User: How can an antibody grip a surface where charged groups, hydroxyls and hydrophobic side chains lie side by side? My target is an HTH araC/xylS-type domain-containing protein from Adhaeribacter arboris.

Target: MRYHSGDQIREACRRLMITNGQMTMTDLAYHTNMPLRTLERQFTERVGVSPKLFARFKRFHQALALMNYPKPATWTDIALTCGYYDQAHFIKEFKTFSNQSPTTYCPSEFLLYNQMVLYRNFISF

Starting antibody Fv: VH: EVQLQQSGPELVKPGASVKMSCKASGYNFTVYDMHWVKQKPGQGLEWIGYIFPGDGSTKYNEKFKGKATLTSDKSSSTAYMELSSLTSEDSAVYYCARDAIMDYWGQGTLVTVSA VL: DIVMTQSPATLSVTPGDRVSLSCRASQSIDDELHWYRQKSHESPRLLIKYANKLESGIPSRFSGSGSGSDFTLSINSVEPEDVGVYYCQNLYGPPPTFGSGTKLEIK

Folding the sequences together gives this model.
Amino acid sequence: MRYHSGDQIREACRRLMITNGQMTMTDLAYHTNMPLRTLERQFTERVGVSPKLFARFKRFHQALALMNYPKPATWTDIALTCGYYDQAHFIKEFKTFSNQSPTTYCPSEFLLYNQMVLYRNFISF
Amino acid sequence: EVQLQQSGPELVKPGASVKMSCKASGYNFTVYDMHWVKQKPGQGLEWIGYIFPGDGSTKYNEKFKGKATLTSDKSSSTAYMELSSLTSEDSAVYYCARDAIMDYWGQGTLVTVSA
Amino acid sequence: DIVMTQSPATLSVTPGDRVSLSCRASQSIDDELHWYRQKSHESPRLLIKYANKLESGIPSRFSGSGSGSDFTLSINSVEPEDVGVYYCQNLYGPPPTFGSGTKLEIK
Repeated sequence: MRYHSGDQIREACRRLMITNGQMTMTDLAYHTNMPLRTLERQFTERVGVSPKLFARFKRFHQALALMNYPKPATWTDIALTCGYYDQAHFIKEFKTFSNQSPTTYCPSEFLLYNQMVLYRNFISF
Repeated sequence: EVQLQQSGPELVKPGASVKMSCKASGYNFTVYDMHWVKQKPGQGLEWIGYIFPGDGSTKYNEKFKGKATLTSDKSSSTAYMELSSLTSEDSAVYYCARDAIMDYWGQGTLVTVSA
Repeated sequence: DIVMTQSPATLSVTPGDRVSLSCRASQSIDDELHWYRQKSHESPRLLIKYANKLESGIPSRFSGSGSGSDFTLSINSVEPEDVGVYYCQNLYGPPPTFGSGTKLEIK
């Protein structure tokens, strides 16, 4: 099997972006014609973070978008829509990526932080 | 609770086509692949292909290119498989299964091709 | 295509026996080997993923081992409800392929 790693990793990123991080690693590996271990290694090498971490960040980004809607969703609604296991899992992941709880979240302060994190740590094509 | 509900059995004549359905519930239909698997009576399992409902992209086993066509409808959370130019070799139970790991399966659709 | 060879074809056992089912791939597939059980008139059910990871809801009497090209499914004390056909599946290279199955039956 020949691998064109640039094209395959770009496809992996696209799939994670359009699913807001909800595509499973098994499906992602199969879509890219790569064994899972090879996908993890090459994705990390080219993107700078694991595909699982990239997916977690995309899921968090979707959660931010839902929190900023004019009609606020409950934490349970956000968790279910974004593919978190439950509200507790969502809150834990939110704190991991934002250093804030969802209750104390400051949109203007976080927007700047989010752009800096994306630019420096998670978006490399 | 994840469920995959397949359409009922089909009795069809050689040369005809059949279209079967797989209705998903209990999860986000658009972010998981839907795989299809063939099982002839008393025989093993053979992978047909998948569809990704998120963008409609498909991949087929070479053996089934031209035989099977996979589609989906996001609004009804339903995947479809159409088999064309049926022969007796197409008589089998056809399963839908979620994800490449196939963690959830439908109950199967029996297709019988008989003159 | 990667050929998956299962043995034995049929295994007749007494409840309480420890059994092992063999699966061999025609080339190395690392740990991309998955096990399913199909009871009579039912669809297959995932038991073990990535050679040795037990799927949620599957009894702990089931275990898997192996890597590369040789894999084993073990049941440490067979129960009557374990009757069925066991399939191994390669997910390493396209297309995914299944073994011919091992039929487990009670004497």

Model: It has to cover the nonpolar patches while offering partners to the polar groups it buries. All structures and binding changes here are computational predictions, not measurements. H: and L: mark the antibody's heavy and light chains, each numbered sequentially; unprefixed residues are the target's.

User: What does H:Phe52Arg + L:Glu32Tyr do to the starting design?

Model: H:Phe52 lies against Arg15, Ile18, Thr19, Met23 and His31, while L:Glu32 hydrogen-bonds to the Leu36 backbone. Computed binding goes down sharply, and no reliable pose emerges. A positive charge near Arg15 may be unwelcome, but either substitution could be responsible.

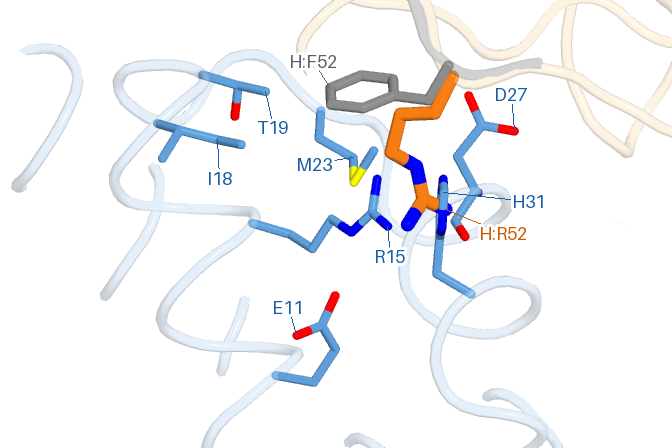
H:Phe52Arg overlaid on the earlier pose near Arg15, Ile18 and Met23, with the old side chain gray, the new one orange and target residues blue. Here and below, any dashes link polar atoms that lie close in one sampled model; the text follows the consensus of the predictions, so the two can differ.

User: And H:Tyr32His alone?

Model: H:Tyr32, in CDR-H1, rests on Thr24. The variant scores below the start. Its placement is uncertain, so contacts offer no explanation.

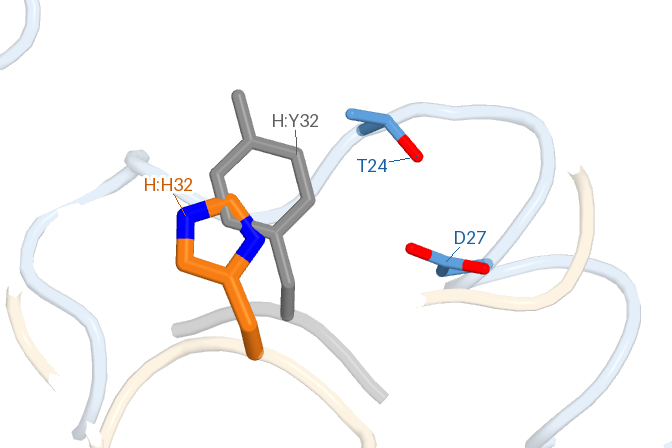
H:Tyr32His beside Thr24 and Asp27.

User: What about H:Tyr50Arg + L:Tyr50Thr?

Model: H:Tyr50 contacts Tyr30 and hydrogen-bonds to His31; L:Tyr50 contacts Leu36 and hydrogen-bonds to Thr26. The predicted effect is strongly negative, with no dependable pose. Giving up two aromatic rings at once may cost too much packing.

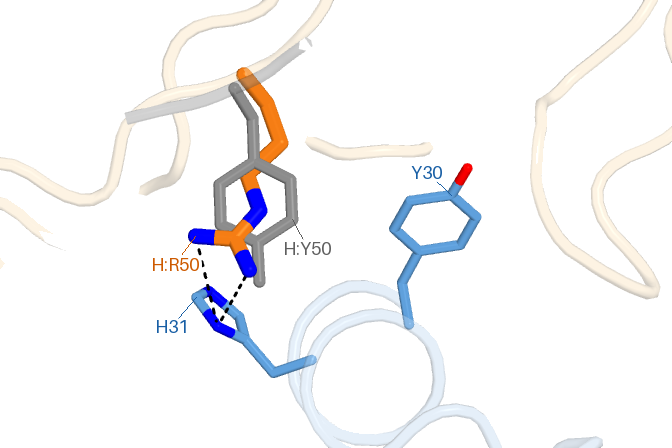
H:Tyr50Arg beside Tyr30 and His31.

User: How does H:Asp33Ala + L:Gly93Met fare?

Model: H:Asp33 hydrogen-bonds to His31 and, through its backbone, to Asp27, bringing two negative charges close. L:Gly93 only grazes Met1. The pair is predicted to bind more tightly and becomes the current lead. H:Ala33 keeps the backbone bond, L:Met93 packs against Pro35, and H:Asp99 gains a bond to Thr26. Relieved repulsion and added packing plausibly outweigh lost bonds to His31, though their shares are unknown.

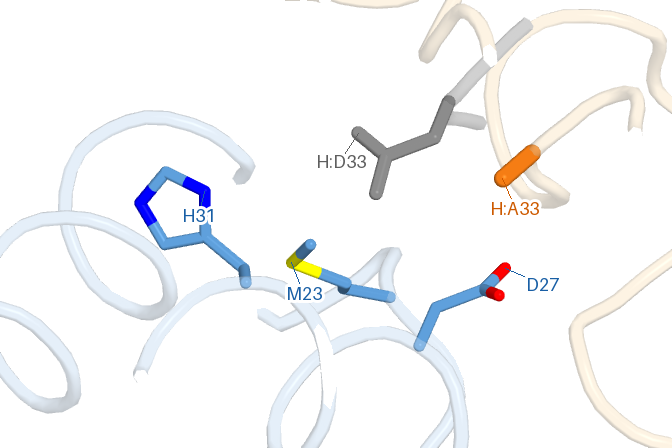
H:Asp33Ala among Met23, Asp27 and His31.

User: From there, H:Tyr50Ile + H:Asp55His?

Model: In CDR-H2, H:Tyr50 now just brushes Tyr30 and His31, and H:Asp55 forms a salt bridge with Arg15. This step scores far below the current lead and yields no trustworthy pose. Losing the charge pair is one possible cause.

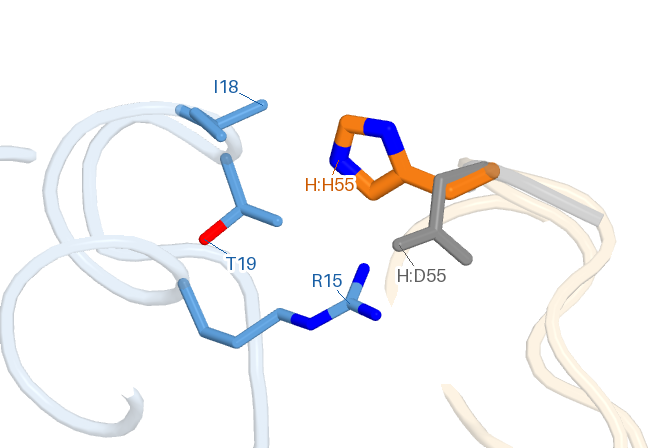
H:Asp55His overlaid on the earlier pose near Arg15, Ile18 and Thr19.

User: What happens with H:Tyr32His + H:Ala100Thr?

Model: H:Tyr32 rests on Thr24. H:Ala100, in CDR-H3, touches Thr26 and Tyr30, and its backbone bonds to Asp27. Computed binding goes up, and both substitutions are carried forward. H:His32 still meets Thr24, while H:Thr100 keeps alanine's contacts and adds a hydrogen bond to Asp27. A small hydroxyl donor probably suits that carboxylate. Histidine alone scored lower earlier, but the background has changed, so threonine cannot take sole credit.

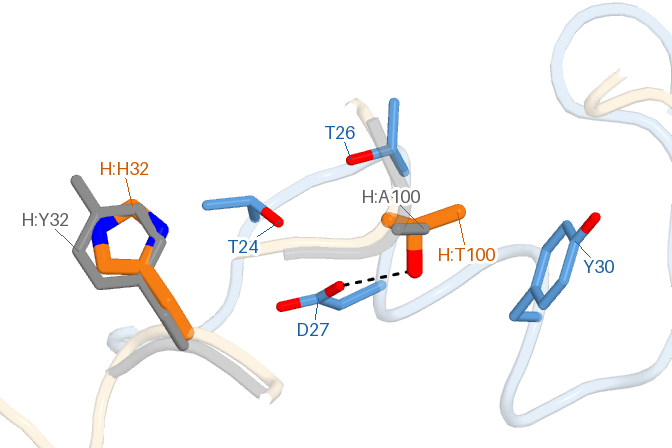
H:Ala100Thr and H:Tyr32His with Thr24, Thr26, Asp27 and Tyr30.

User: And H:Thr100Tyr?

Model: H:Thr100 sits among Thr26, Asp27 and Tyr30, bonding twice to Asp27. Tyrosine is heavily disfavored by the calculation and cannot be placed with confidence. It has a hydroxyl too, but its ring is probably too large for this space.

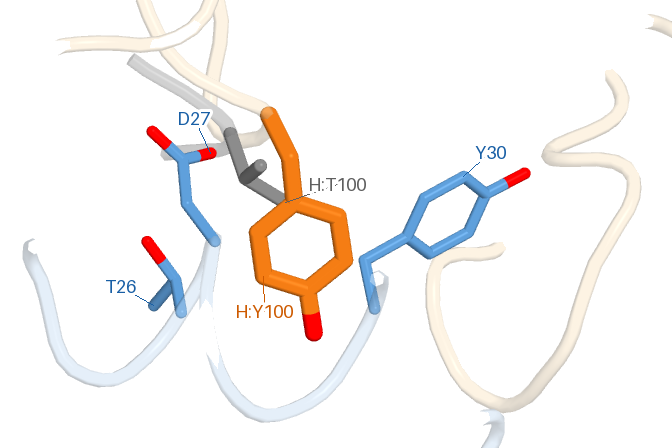
H:Thr100Tyr among Thr26, Asp27 and Tyr30.

User: What does H:Gly54Leu do?

Model: H:Gly54, in CDR-H2, makes no consistent contact. The variant scores above the current lead and replaces it. Leucine reaches Ile18, while H:Val31 and H:Phe52 regain contact with Thr19. This single substitution likely helps by covering hydrophobic surface that glycine leaves open.

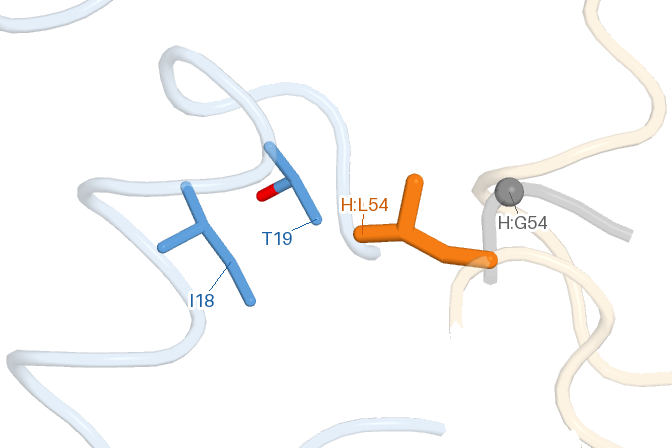
H:Gly54Leu beside Ile18 and Thr19.

User: How about H:Asn28His + H:Phe52Trp?

Model: H:Asn28 hydrogen-bonds to Gln22, and H:Phe52 lies on Thr19 and Met23. The pair is predicted to bind more weakly. H:His28 bonds instead to the backbone at Leu80 and Tyr84, H:Trp52 trades Thr19 for Asp27, and H:Leu54 loses Ile18. The bulkier ring may disturb the neighboring packing, though histidine could contribute.

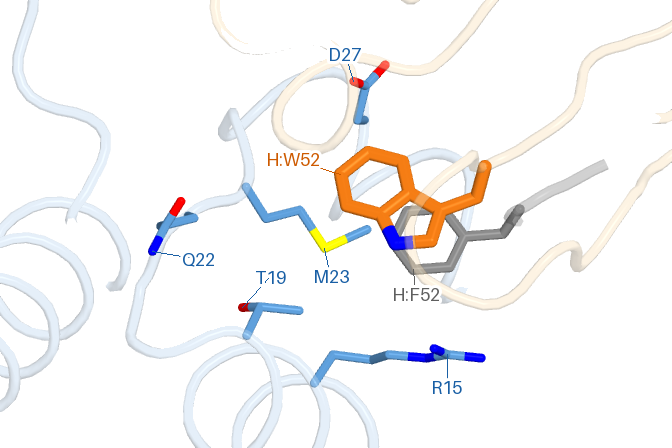
H:Phe52Trp among Arg15, Thr19, Met23 and Asp27.

User: And H:Ile101Pro + L:Leu91Asn?

Model: H:Ile101 skims Thr26, and L:Leu91, in CDR-L3, leans on Tyr30. Computed binding goes down steeply. L:Asn91 gains hydrogen bonds to Tyr30, but the bonds from H:Ala33 to Asp27 and H:Asp99 to Thr24 disappear. Proline may distort CDR-H3, or asparagine may be too polar here. New hydrogen bonds need not repay what is disrupted elsewhere.

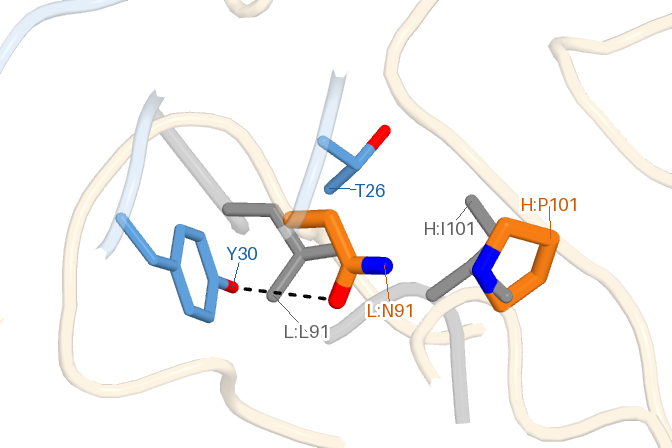
L:Leu91Asn and H:Ile101Pro near Thr26 and Tyr30.

User: What of H:Asp99Pro + H:Thr100Ser?

Model: H:Asp99 hydrogen-bonds to Thr24 and Thr26, although it lies near Asp27. H:Thr100 bonds to Asp27 and touches Thr26 and Tyr30. The predicted effect is negative. Proline makes neither threonine bond, and serine holds Asp27 but loses Tyr30, perhaps for want of a methyl group. Either loss could matter.

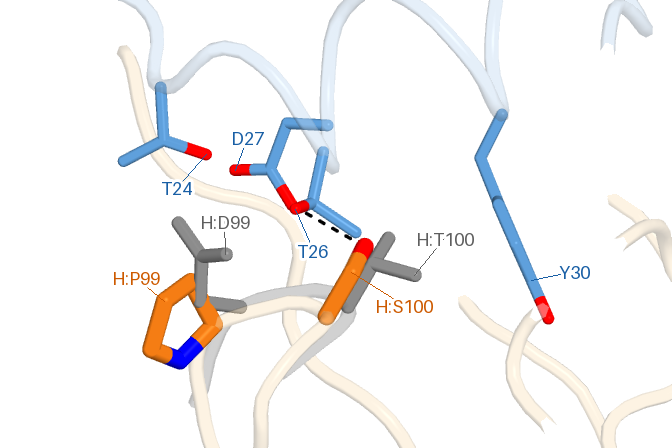
H:Thr100Ser and H:Asp99Pro with Thr24, Thr26, Asp27 and Tyr30.

User: How does H:Asp99Phe + L:Asp31Leu compare?

Model: H:Asp99 bonds to those two threonines, and L:Asp31, in CDR-L1, forms a salt bridge with Arg37. The step scores below the current lead. H:Phe99 only packs against Thr24, L:Leu31 hardly reaches Arg37, and L:Glu32 loses its bond to Leu36. These polar interactions seem worth more than removing the repulsion with Asp27.

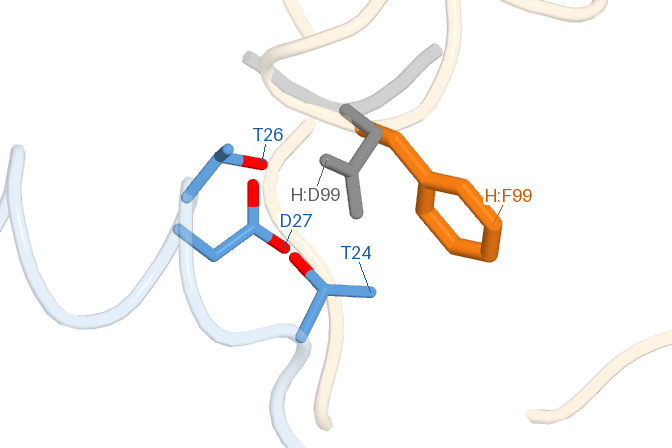
H:Asp99Phe near Thr24, Thr26 and Asp27.

User: And H:Ser57Ala + L:Leu91Met?

Model: H:Ser57 is at the fringe of Arg15 and His31, and L:Leu91 leans on Tyr30. Computed binding is about unchanged, so the current lead stays. Alanine remains peripheral and methionine touches Tyr30 only lightly, suggesting some latitude at both positions.

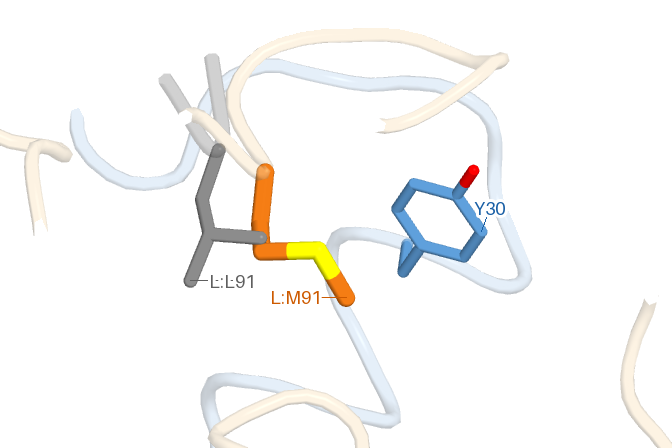
L:Leu91Met beside Tyr30.

User: What about H:Ser57Gln + L:Tyr92Ile?

Model: H:Ser57 has only those faint contacts, while L:Tyr92 covers Pro35. The pair scores level with the current lead and is not kept. Isoleucine still covers Pro35, and glutamine hydrogen-bonds to Arg15 and His31. Those bonds may merely replace ones to water, or be offset as L:Met93 loses contact with Met34.

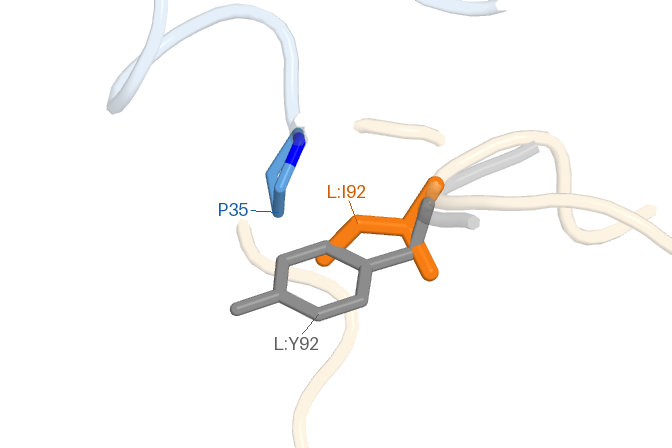
L:Tyr92Ile beside Pro35.

User: And H:Phe52Tyr + L:Tyr50His?

Model: H:Phe52 lies on Thr19 and Met23, and L:Tyr50 on Thr26 and Leu36. The predicted effect is roughly neutral, leaving the current lead in place. H:Tyr52 keeps Met23, L:His50 makes only glancing contacts, and H:Lys59 gains a bond to the Tyr30 backbone. Gains and losses may cancel.

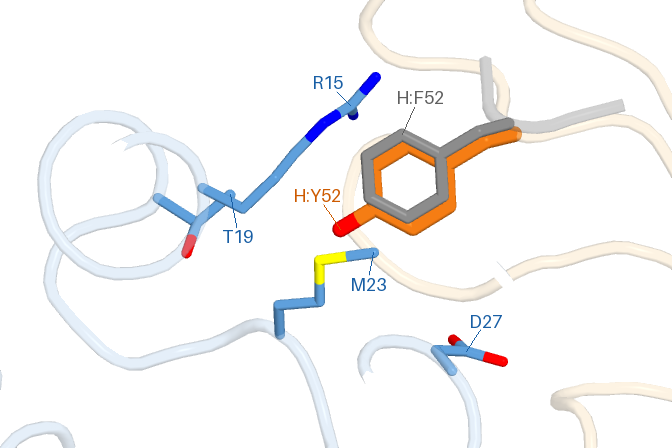
H:Phe52Tyr among Arg15, Thr19, Met23 and Asp27.

User: Which design is best overall?

Model: The one carrying H:Tyr32His + H:Asp33Ala + H:Gly54Leu + H:Ala100Thr + L:Gly93Met. It is predicted to bind much more tightly than the start, with a confidently modelled interface.

Its sequence: VH: EVQLQQSGPELVKPGASVKMSCKASGYNFTVHAMHWVKQKPGQGLEWIGYIFPLDGSTKYNEKFKGKATLTSDKSSSTAYMELSSLTSEDSAVYYCARDTIMDYWGQGTLVTVSA VL: DIVMTQSPATLSVTPGDRVSLSCRASQSIDDELHWYRQKSHESPRLLIKYANKLESGIPSRFSGSGSGSDFTLSINSVEPEDVGVYYCQNLYMPPPTFGSGTKLEIK

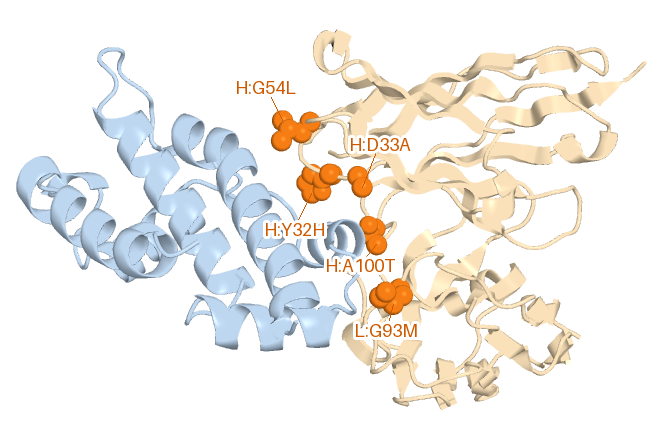
The final complex, with the target pale blue, the antibody pale orange and the side chains that differ from the start as orange spheres.

User: So what does this target want from a binder?

Model: Around Asp27, the predictions favor small, neutral residues: alanine at H:33 and threonine at H:100, which supplies a hydrogen bond and also touches Tyr30. They favor leucine at H:54 against Ile18, phenylalanine or possibly tyrosine at H:52 over Met23, and methionine at L:93 along Asn33, Met34 and Pro35. Aspartates appear useful where they have partners: H:55 with Arg15, L:31 with Arg37, and H:99 with Thr24 and Thr26. H:57 and L:92 look more tolerant.

The calculation disfavors tyrosine at H:100. Less certainly, because these came in pairs, it argues against arginine or tryptophan at H:52, replacing H:Tyr50, proline at H:99 or H:101, and removing the partnered aspartates.